Researcher: Which surface of the target, region 2 of a cyanobacterial sigma-70 factor, does this nanobody cover?

The target sequence: MNTPVKQNVKLETLKLFQEYEKNPKTRLRNKILELNFGLVRREAHHWVHQCPESYEDLVQVGSLGLIRAIERFSIGKGHAFSSFAIPYIRGEIQHYLREKNIQFVFPDAG

The starting nanobody: QVQLQESGGGLVQPGGSLRLSCAASGTDFSIFFMGWYRQAPGKERELVASILGGTTISYAESVEGRFTISRDNVKNTLYLQMNSLKPEDTAMYYCRDYVYDSWGQGTQVTVSS

Folding the sequences together gives this model.
Amino acid sequence: MNTPVKQNVKLETLKLFQEYEKNPKTRLRNKILELNFGLVRREAHHWVHQCPESYEDLVQVGSLGLIRAIERFSIGKGHAFSSFAIPYIRGEIQHYLREKNIQFVFPDAG
Amino acid sequence: QVQLQESGGGLVQPGGSLRLSCAASGTDFSIFFMGWYRQAPGKERELVASILGGTTISYAESVEGRFTISRDNVKNTLYLQMNSLKPEDTAMYYCRDYVYDSWGQGTQVTVSS
């Protein structure tokens, strides 16, 4: 983002996870969160036009999913972090919408 | 969208204290994920402290124990309490909101005798 030499989020995320698995400091977790927060924004943008909830609420809920994904991800399993994290983010948002949106009567079969 | 305005910078002696404020303005905005960055001349901008929700706080190693980030969601203001200031803390300080990916204009902190 701020440094043209390192614009590949995927590569930087992998380097941070290599350090994080060896020494799981909160600072490293938060760097991964910062670098990948666009995943939360993208999911929140997807849902904001499909429900009465605000963008801010969807972002807050989705961020919990991203945090859980960071804490559970293993670099040795052959998955890109974004592919691993998206179900966590989406799952938190969907759970929130179910709790708030009982009026639909029909849970998302999706 | 959100507009961010920093204040509270200034000239202070080594060992002194300053409290930075970042006032956020926008309809229905409340602080959720924000951080303070700093940039010294000729250096890259670096993360100093961040706050996510009410309980997830992180500090750069160089400021841990000396700086405290906090927020007031009634005033929509983010704070950075800076104690035991050192010359190496001299920089332009910026606040950032991650929800809208917005930056403030910065406030100068100068620590010198």

Modeller: A mostly helical face. The binder's Phe33 and Tyr98 meet the target's Phe37, and its Phe32 lies against Gln60 and Ser63. The rest of its CDR3 loop reaches the target's Arg41, Tyr55, Glu56 and Val59. Numbering runs sequentially along each chain, without an antibody scheme. Every structure and binding outcome here is computed, not measured. Each step changes the binder and is compared with the template, the best design so far.

Researcher: Say we put tryptophan in place of Phe33. Gain, loss, or no real change in binding?

Modeller: A large predicted loss. This CDR1 phenylalanine rests on the target's Leu33 and Phe37, and with tryptophan no reliable binding arrangement emerges. The double ring may be the wrong size or shape for that spot.

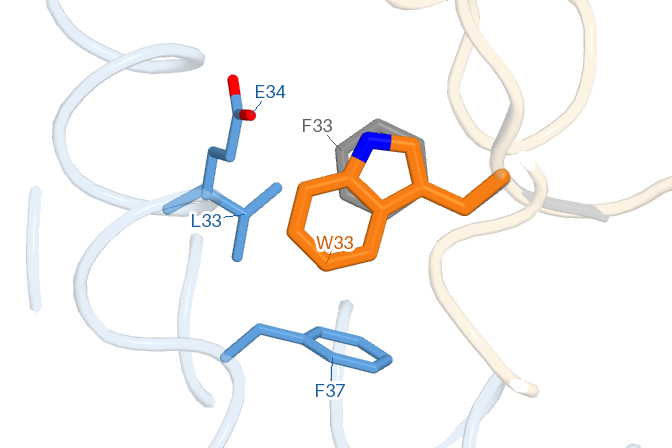
Tryptophan in place of Phe33 near the target's Leu33, Glu34 and Phe37, with the old side chain gray, the new one orange and target residues blue. These views use one predicted model apiece and draw its polar contacts as dashes; some don't hold up in repeat predictions, and the text doesn't count them.

Researcher: Is the variant with arginine in place of Ser30 worse at binding than the template?

Modeller: No, it's predicted to be better. The CDR1 serine makes no lasting contact, whereas arginine forms salt bridges with the target's Glu56 and Asp57. A long, positive side chain seems well matched to these neighbouring acids. Arg30 joins the template.

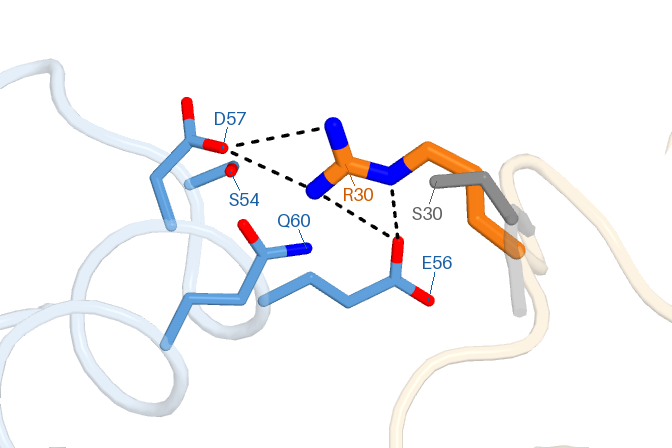
Arginine in place of Ser30, with the target's Ser54, Glu56, Asp57 and Gln60.

Researcher: With phenylalanine in place of Tyr98, what outcome would you anticipate?

Modeller: Essentially no change in predicted binding. Either CDR3 ring sits against the target's Glu34 and Phe37, and the backbone hydrogen bond to Arg41 persists. The hydroxyl appears dispensable, but removing it brings no benefit, so Tyr98 stays.

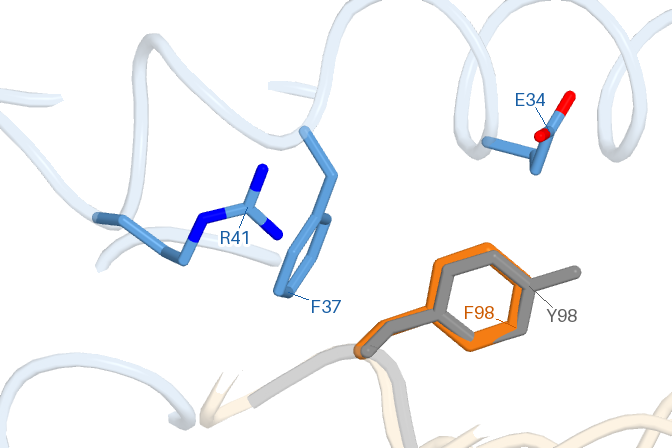
Phenylalanine in place of Tyr98, with the target's Glu34, Phe37 and Arg41.

Researcher: Does threonine in place of Ser58 improve recognition of the target?

Modeller: No, predicted recognition is about the same. Serine, in CDR2, touches the target's Asn30. Threonine keeps that contact and adds a hydrogen bond to it, perhaps worth little because water offers similar bonds. The template keeps serine.

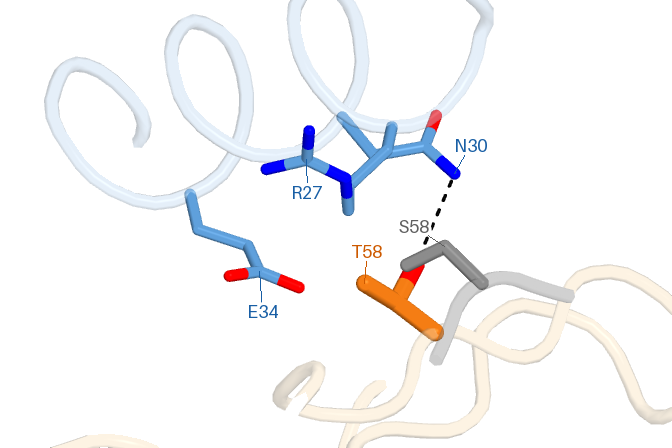
Threonine in place of Ser58, with the target's Arg27, Asn30 and Glu34.

Researcher: Suppose we put leucine in place of Phe33. Does binding gain, lose or hold steady?

Modeller: It loses heavily in the prediction. The template's ring contacts the target's Leu33, Glu34 and Phe37, while the leucine variant finds no convincing way to dock. Together with tryptophan, this suggests that hydrophobicity alone is insufficient and ring shape matters.

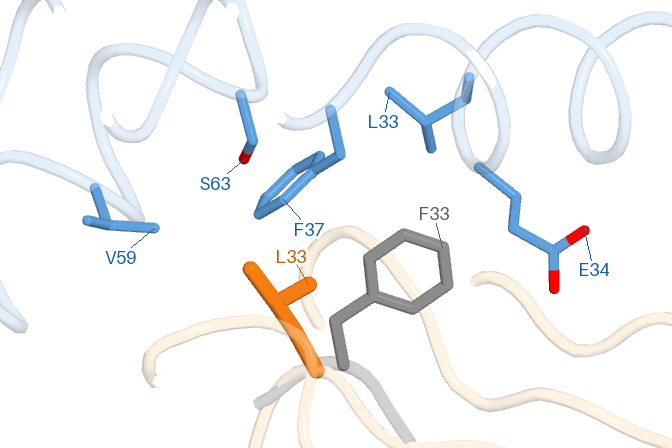
Leucine in place of Phe33, with the target's Leu33, Glu34, Phe37, Val59 and Ser63.

Researcher: Would threonine in place of Val99 bind worse than the template?

Modeller: No, better, according to the prediction. Both CDR3 residues lie against the target's Tyr55 and Val59, with a backbone hydrogen bond to Tyr55. Elsewhere, the binder's Phe32 gains contact with Val59, and its Glu64 forms a salt bridge with the target's Arg27. Swapping a methyl for a hydroxyl may let the binder settle differently. Thr99 is carried forward.

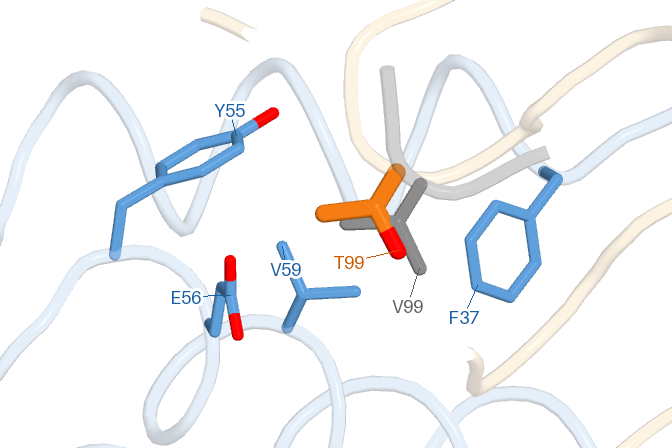
Threonine in place of Val99, with the target's Phe37, Tyr55, Glu56 and Val59.

Researcher: What would you expect from tyrosine in place of Phe29?

Modeller: A steep decline in predicted binding. Either ring only grazes the target's Glu56, but CDR1 neighbours swap partners. The binder's Phe32 loses Val59 and Ser63, while its Phe33 leaves Glu34 and picks up Val59, Gln60 and Ser63. I infer that the hydroxyl disturbs how the loop sits in this template.

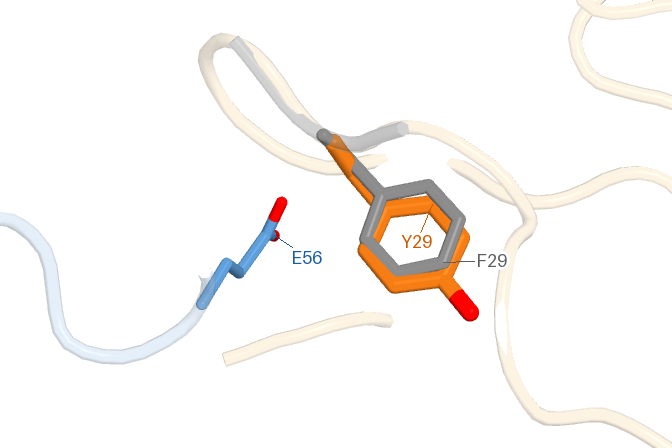
Tyrosine in place of Phe29, with the target's Glu56.

Researcher: Is recognition improved by proline in place of Phe32?

Modeller: No, it's predicted to worsen greatly. Phenylalanine spans the target's Val59, Gln60 and Ser63, and proline reaches only Gln60. Besides covering less surface, proline restricts the backbone, which may distort CDR1.

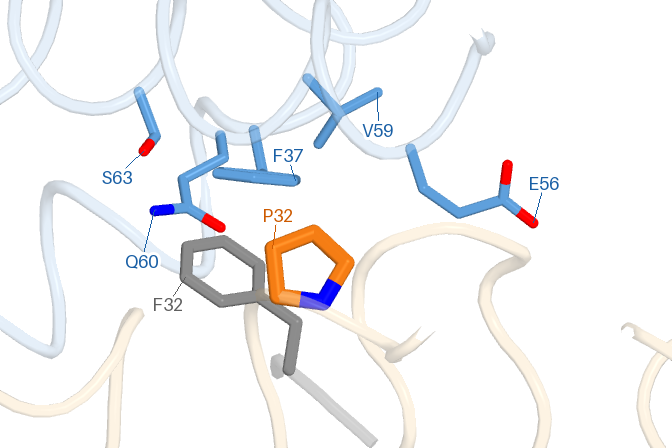
Proline in place of Phe32, with the target's Phe37, Glu56, Val59, Gln60 and Ser63.

Researcher: Say we engineer histidine in place of Asp28. Gain, loss, or neither?

Modeller: A predicted loss. Both CDR1 residues merely brush the target's Glu56, though the distant salt bridge from the binder's Glu64 to Arg27 disappears. The local contacts don't explain the result. Asp28 remains.

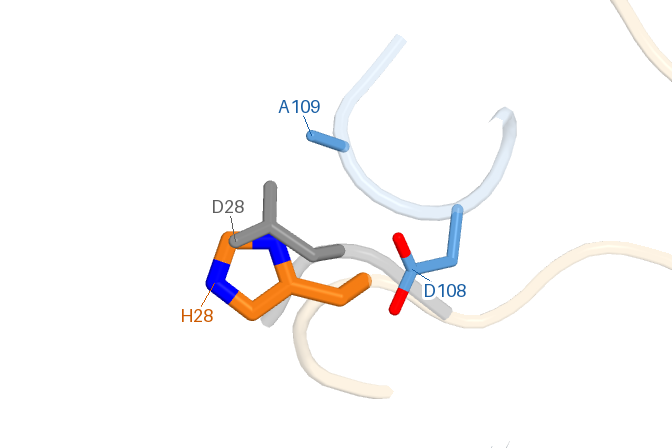
Histidine in place of Asp28, with the target's Asp108 and Ala109.

Researcher: Is the design with leucine in place of Phe29 a poorer binder than the template?

Modeller: Yes, it's predicted to be poorer. The faint contact with the target's Glu56 goes, as does the bridge between the binder's Glu64 and Arg27. Since Phe29 hardly meets the target, its ring may serve mainly to support CDR1.

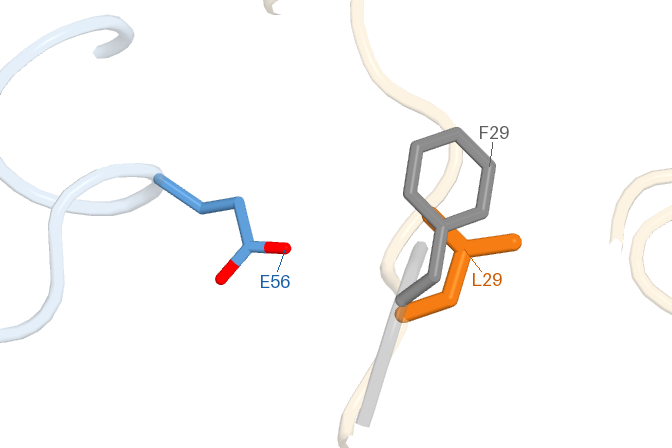
Leucine in place of Phe29, with the target's Glu56.

Researcher: If we tried alanine in place of Phe32, what would happen to binding?

Modeller: A decline is predicted. Alanine holds none of the ring's contacts with the target's Val59, Gln60 and Ser63, and the binder's Glu64 again loses Arg27. A methyl group is probably too short to reach. Proline fares worse despite retaining a contact, consistent with an added backbone penalty.

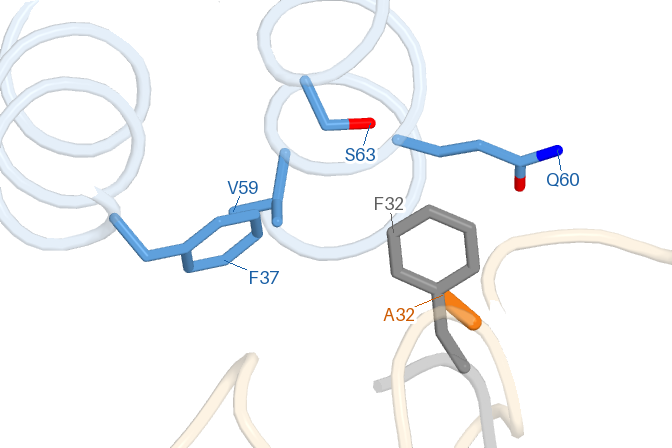
Alanine in place of Phe32, with the target's Phe37, Val59, Gln60 and Ser63.

Researcher: Does tyrosine in place of Phe33 give better recognition?

Modeller: Yes, predicted recognition improves. Tyrosine stays against the target's Phe37 but gives up Leu33 and Glu34. Meanwhile, the binder's framework Tyr37 replaces its Ser50 as a hydrogen-bond partner for Glu34. Unlike tryptophan and leucine, tyrosine preserves the single six-membered ring, and its hydroxyl may encourage that rearrangement. The template takes Tyr33.

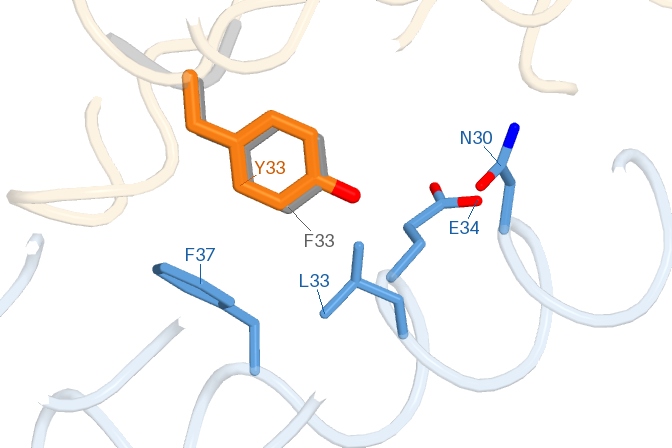
Tyrosine in place of Phe33, with the target's Asn30, Leu33, Glu34 and Phe37.

Researcher: On this template, is phenylalanine in place of Tyr98 a gain, a loss or no real change?

Modeller: No real change is predicted. Tyr98 now hydrogen-bonds to the target's Glu34, which phenylalanine's side chain cannot do. Packing against Glu34 and Phe37 survives, along with the backbone bond to Arg41, so these seem to be what counts. Tyr98 is retained.

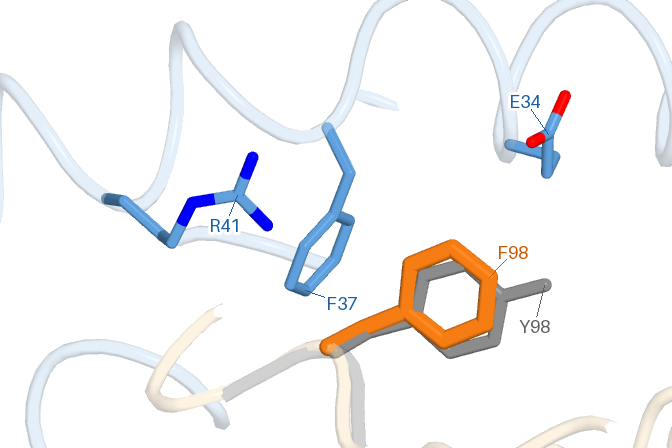
Phenylalanine in place of Tyr98 in the Tyr33 template, with the target's Glu34, Phe37 and Arg41.

Researcher: Does the variant with glycine in place of Arg30 bind worse?

Modeller: Yes, far worse in the prediction. Glycine loses the salt bridges to the target's Glu56 and Asp57 and the backbone hydrogen bond to Glu56. The binder's Phe32 also slips off Val59. Arginine probably anchors CDR1, and glycine's flexibility may compound the loss.

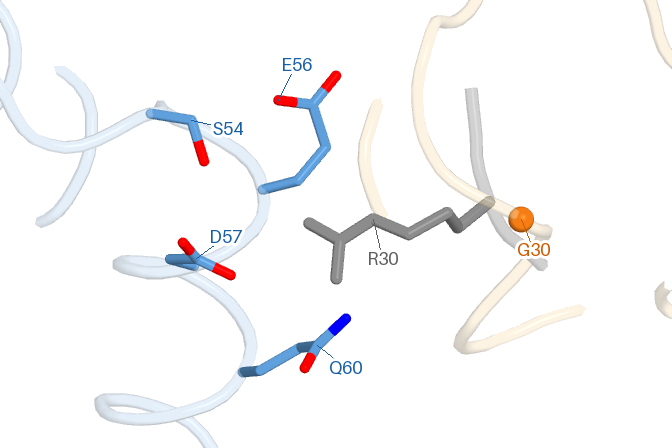
Glycine in place of Arg30, with the target's Ser54, Glu56, Asp57 and Gln60.

Researcher: What do you anticipate from valine in place of Thr99?

Modeller: A large predicted decline. Restoring valine preserves the contacts with the target's Tyr55 and Val59, but the binder shifts. Its Arg30 loses both the salt bridge and the backbone bond to Glu56, and its Leu52 parts from the target's Leu33. Again, threonine seems to matter through how the whole binder sits.

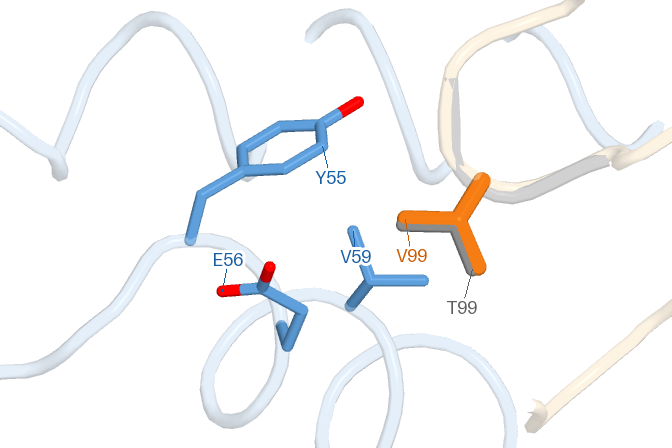
Valine in place of Thr99, with the target's Tyr55, Glu56 and Val59.

Researcher: Does leucine in place of Ser58 help the binder recognize the target?

Modeller: No, recognition is predicted to worsen. Leucine touches the target's Lys31 as well as Asn30, but the binder's Tyr33 moves onto Val59, Gln60 and Ser63, while its Phe32 loses Val59 and Ser63. A bulkier, greasy side chain at this polar spot may push the binder out of register.

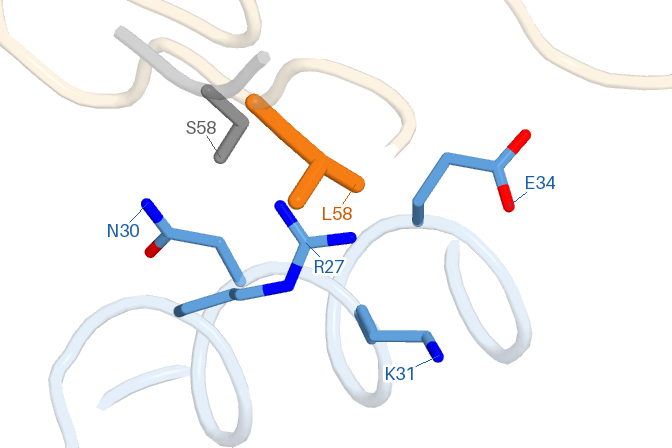
Leucine in place of Ser58, with the target's Arg27, Asn30, Lys31 and Glu34.

Researcher: Say we put tyrosine in place of Phe29 with Tyr33 present. Gain, loss, or no real change?

Modeller: No real change in predicted binding. Both rings just skim the target's Glu56, and the neighbours keep their partners. The template for the earlier, damaging step differs only at position 33, so Tyr33 may make the loop more tolerant. Phe29 stays.

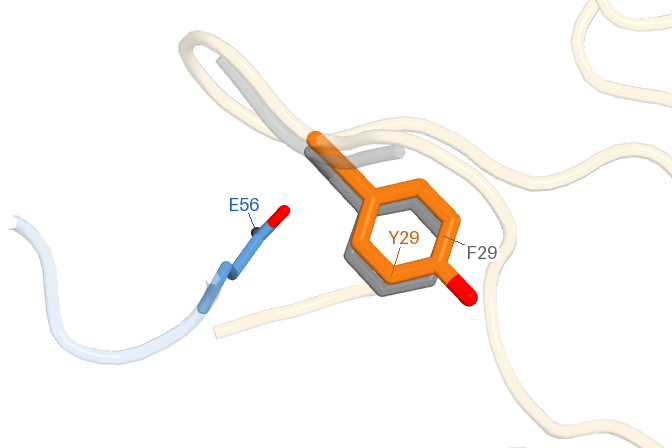
Tyrosine in place of Phe29 in the Tyr33 template, with the target's Glu56.

Researcher: Is the variant with tryptophan in place of Phe32 worse than the template?

Modeller: No, they're predicted to be comparable. Tryptophan keeps the target's Gln60, gives up Val59 and trades packing against Ser63 for a hydrogen bond. Given the proline and alanine results, a large aromatic side chain seems to be the requirement. Phe32 remains.

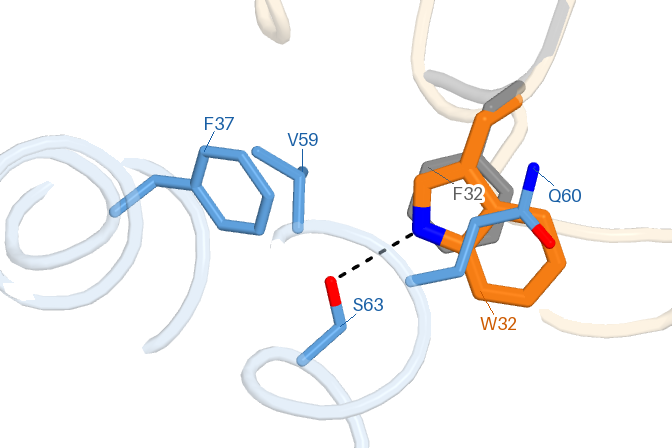
Tryptophan in place of Phe32, with the target's Phe37, Val59, Gln60 and Ser63.

Researcher: Which design is best overall?

Modeller: The one with arginine in place of Ser30, tyrosine in place of Phe33 and threonine in place of Val99. Its predicted binding is far better than the starting design's, and its interface is modelled with confidence.

Its sequence: QVQLQESGGGLVQPGGSLRLSCAASGTDFRIFYMGWYRQAPGKERELVASILGGTTISYAESVEGRFTISRDNVKNTLYLQMNSLKPEDTAMYYCRDYTYDSWGQGTQVTVSS

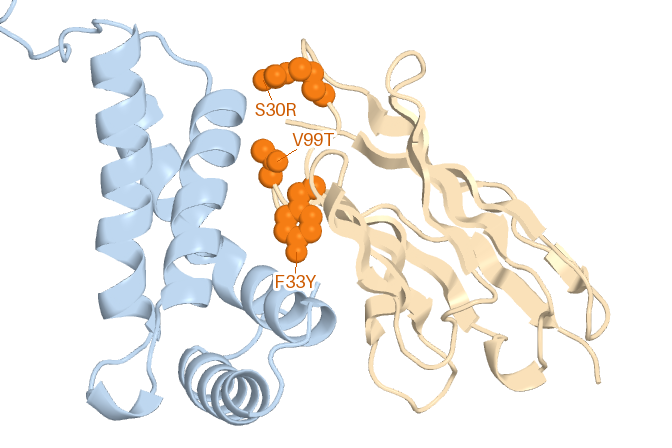
The whole final complex, with the target pale blue, the binder pale orange and side chains that differ from the start as orange spheres.

Researcher: So what does this target want from a binder?

Modeller: The predictions favor arginine at binder position 30, facing the target's Glu56 and Asp57, and a large aromatic at 32, over Gln60 and Ser63. Against the target's Phe37, they favor tyrosine ahead of phenylalanine at 33, and either of those at 98. Threonine is preferred at 99, beside Tyr55 and Val59, and a small polar residue at 58, beside Asn30. The binder's Tyr100 on Tyr55 and Glu56, and its Asp101 paired with Arg41, also contribute contacts, though neither is varied here.

They argue against tryptophan or leucine at 33, proline or alanine at 32, glycine at 30, valine at 99 and leucine at 58. Asp28 and Phe29 are best kept despite their faint contact with the target. Extra contacts alone are a poor guide: the predictions favor side chains that keep both CDR1 and CDR3 seated on this helical face.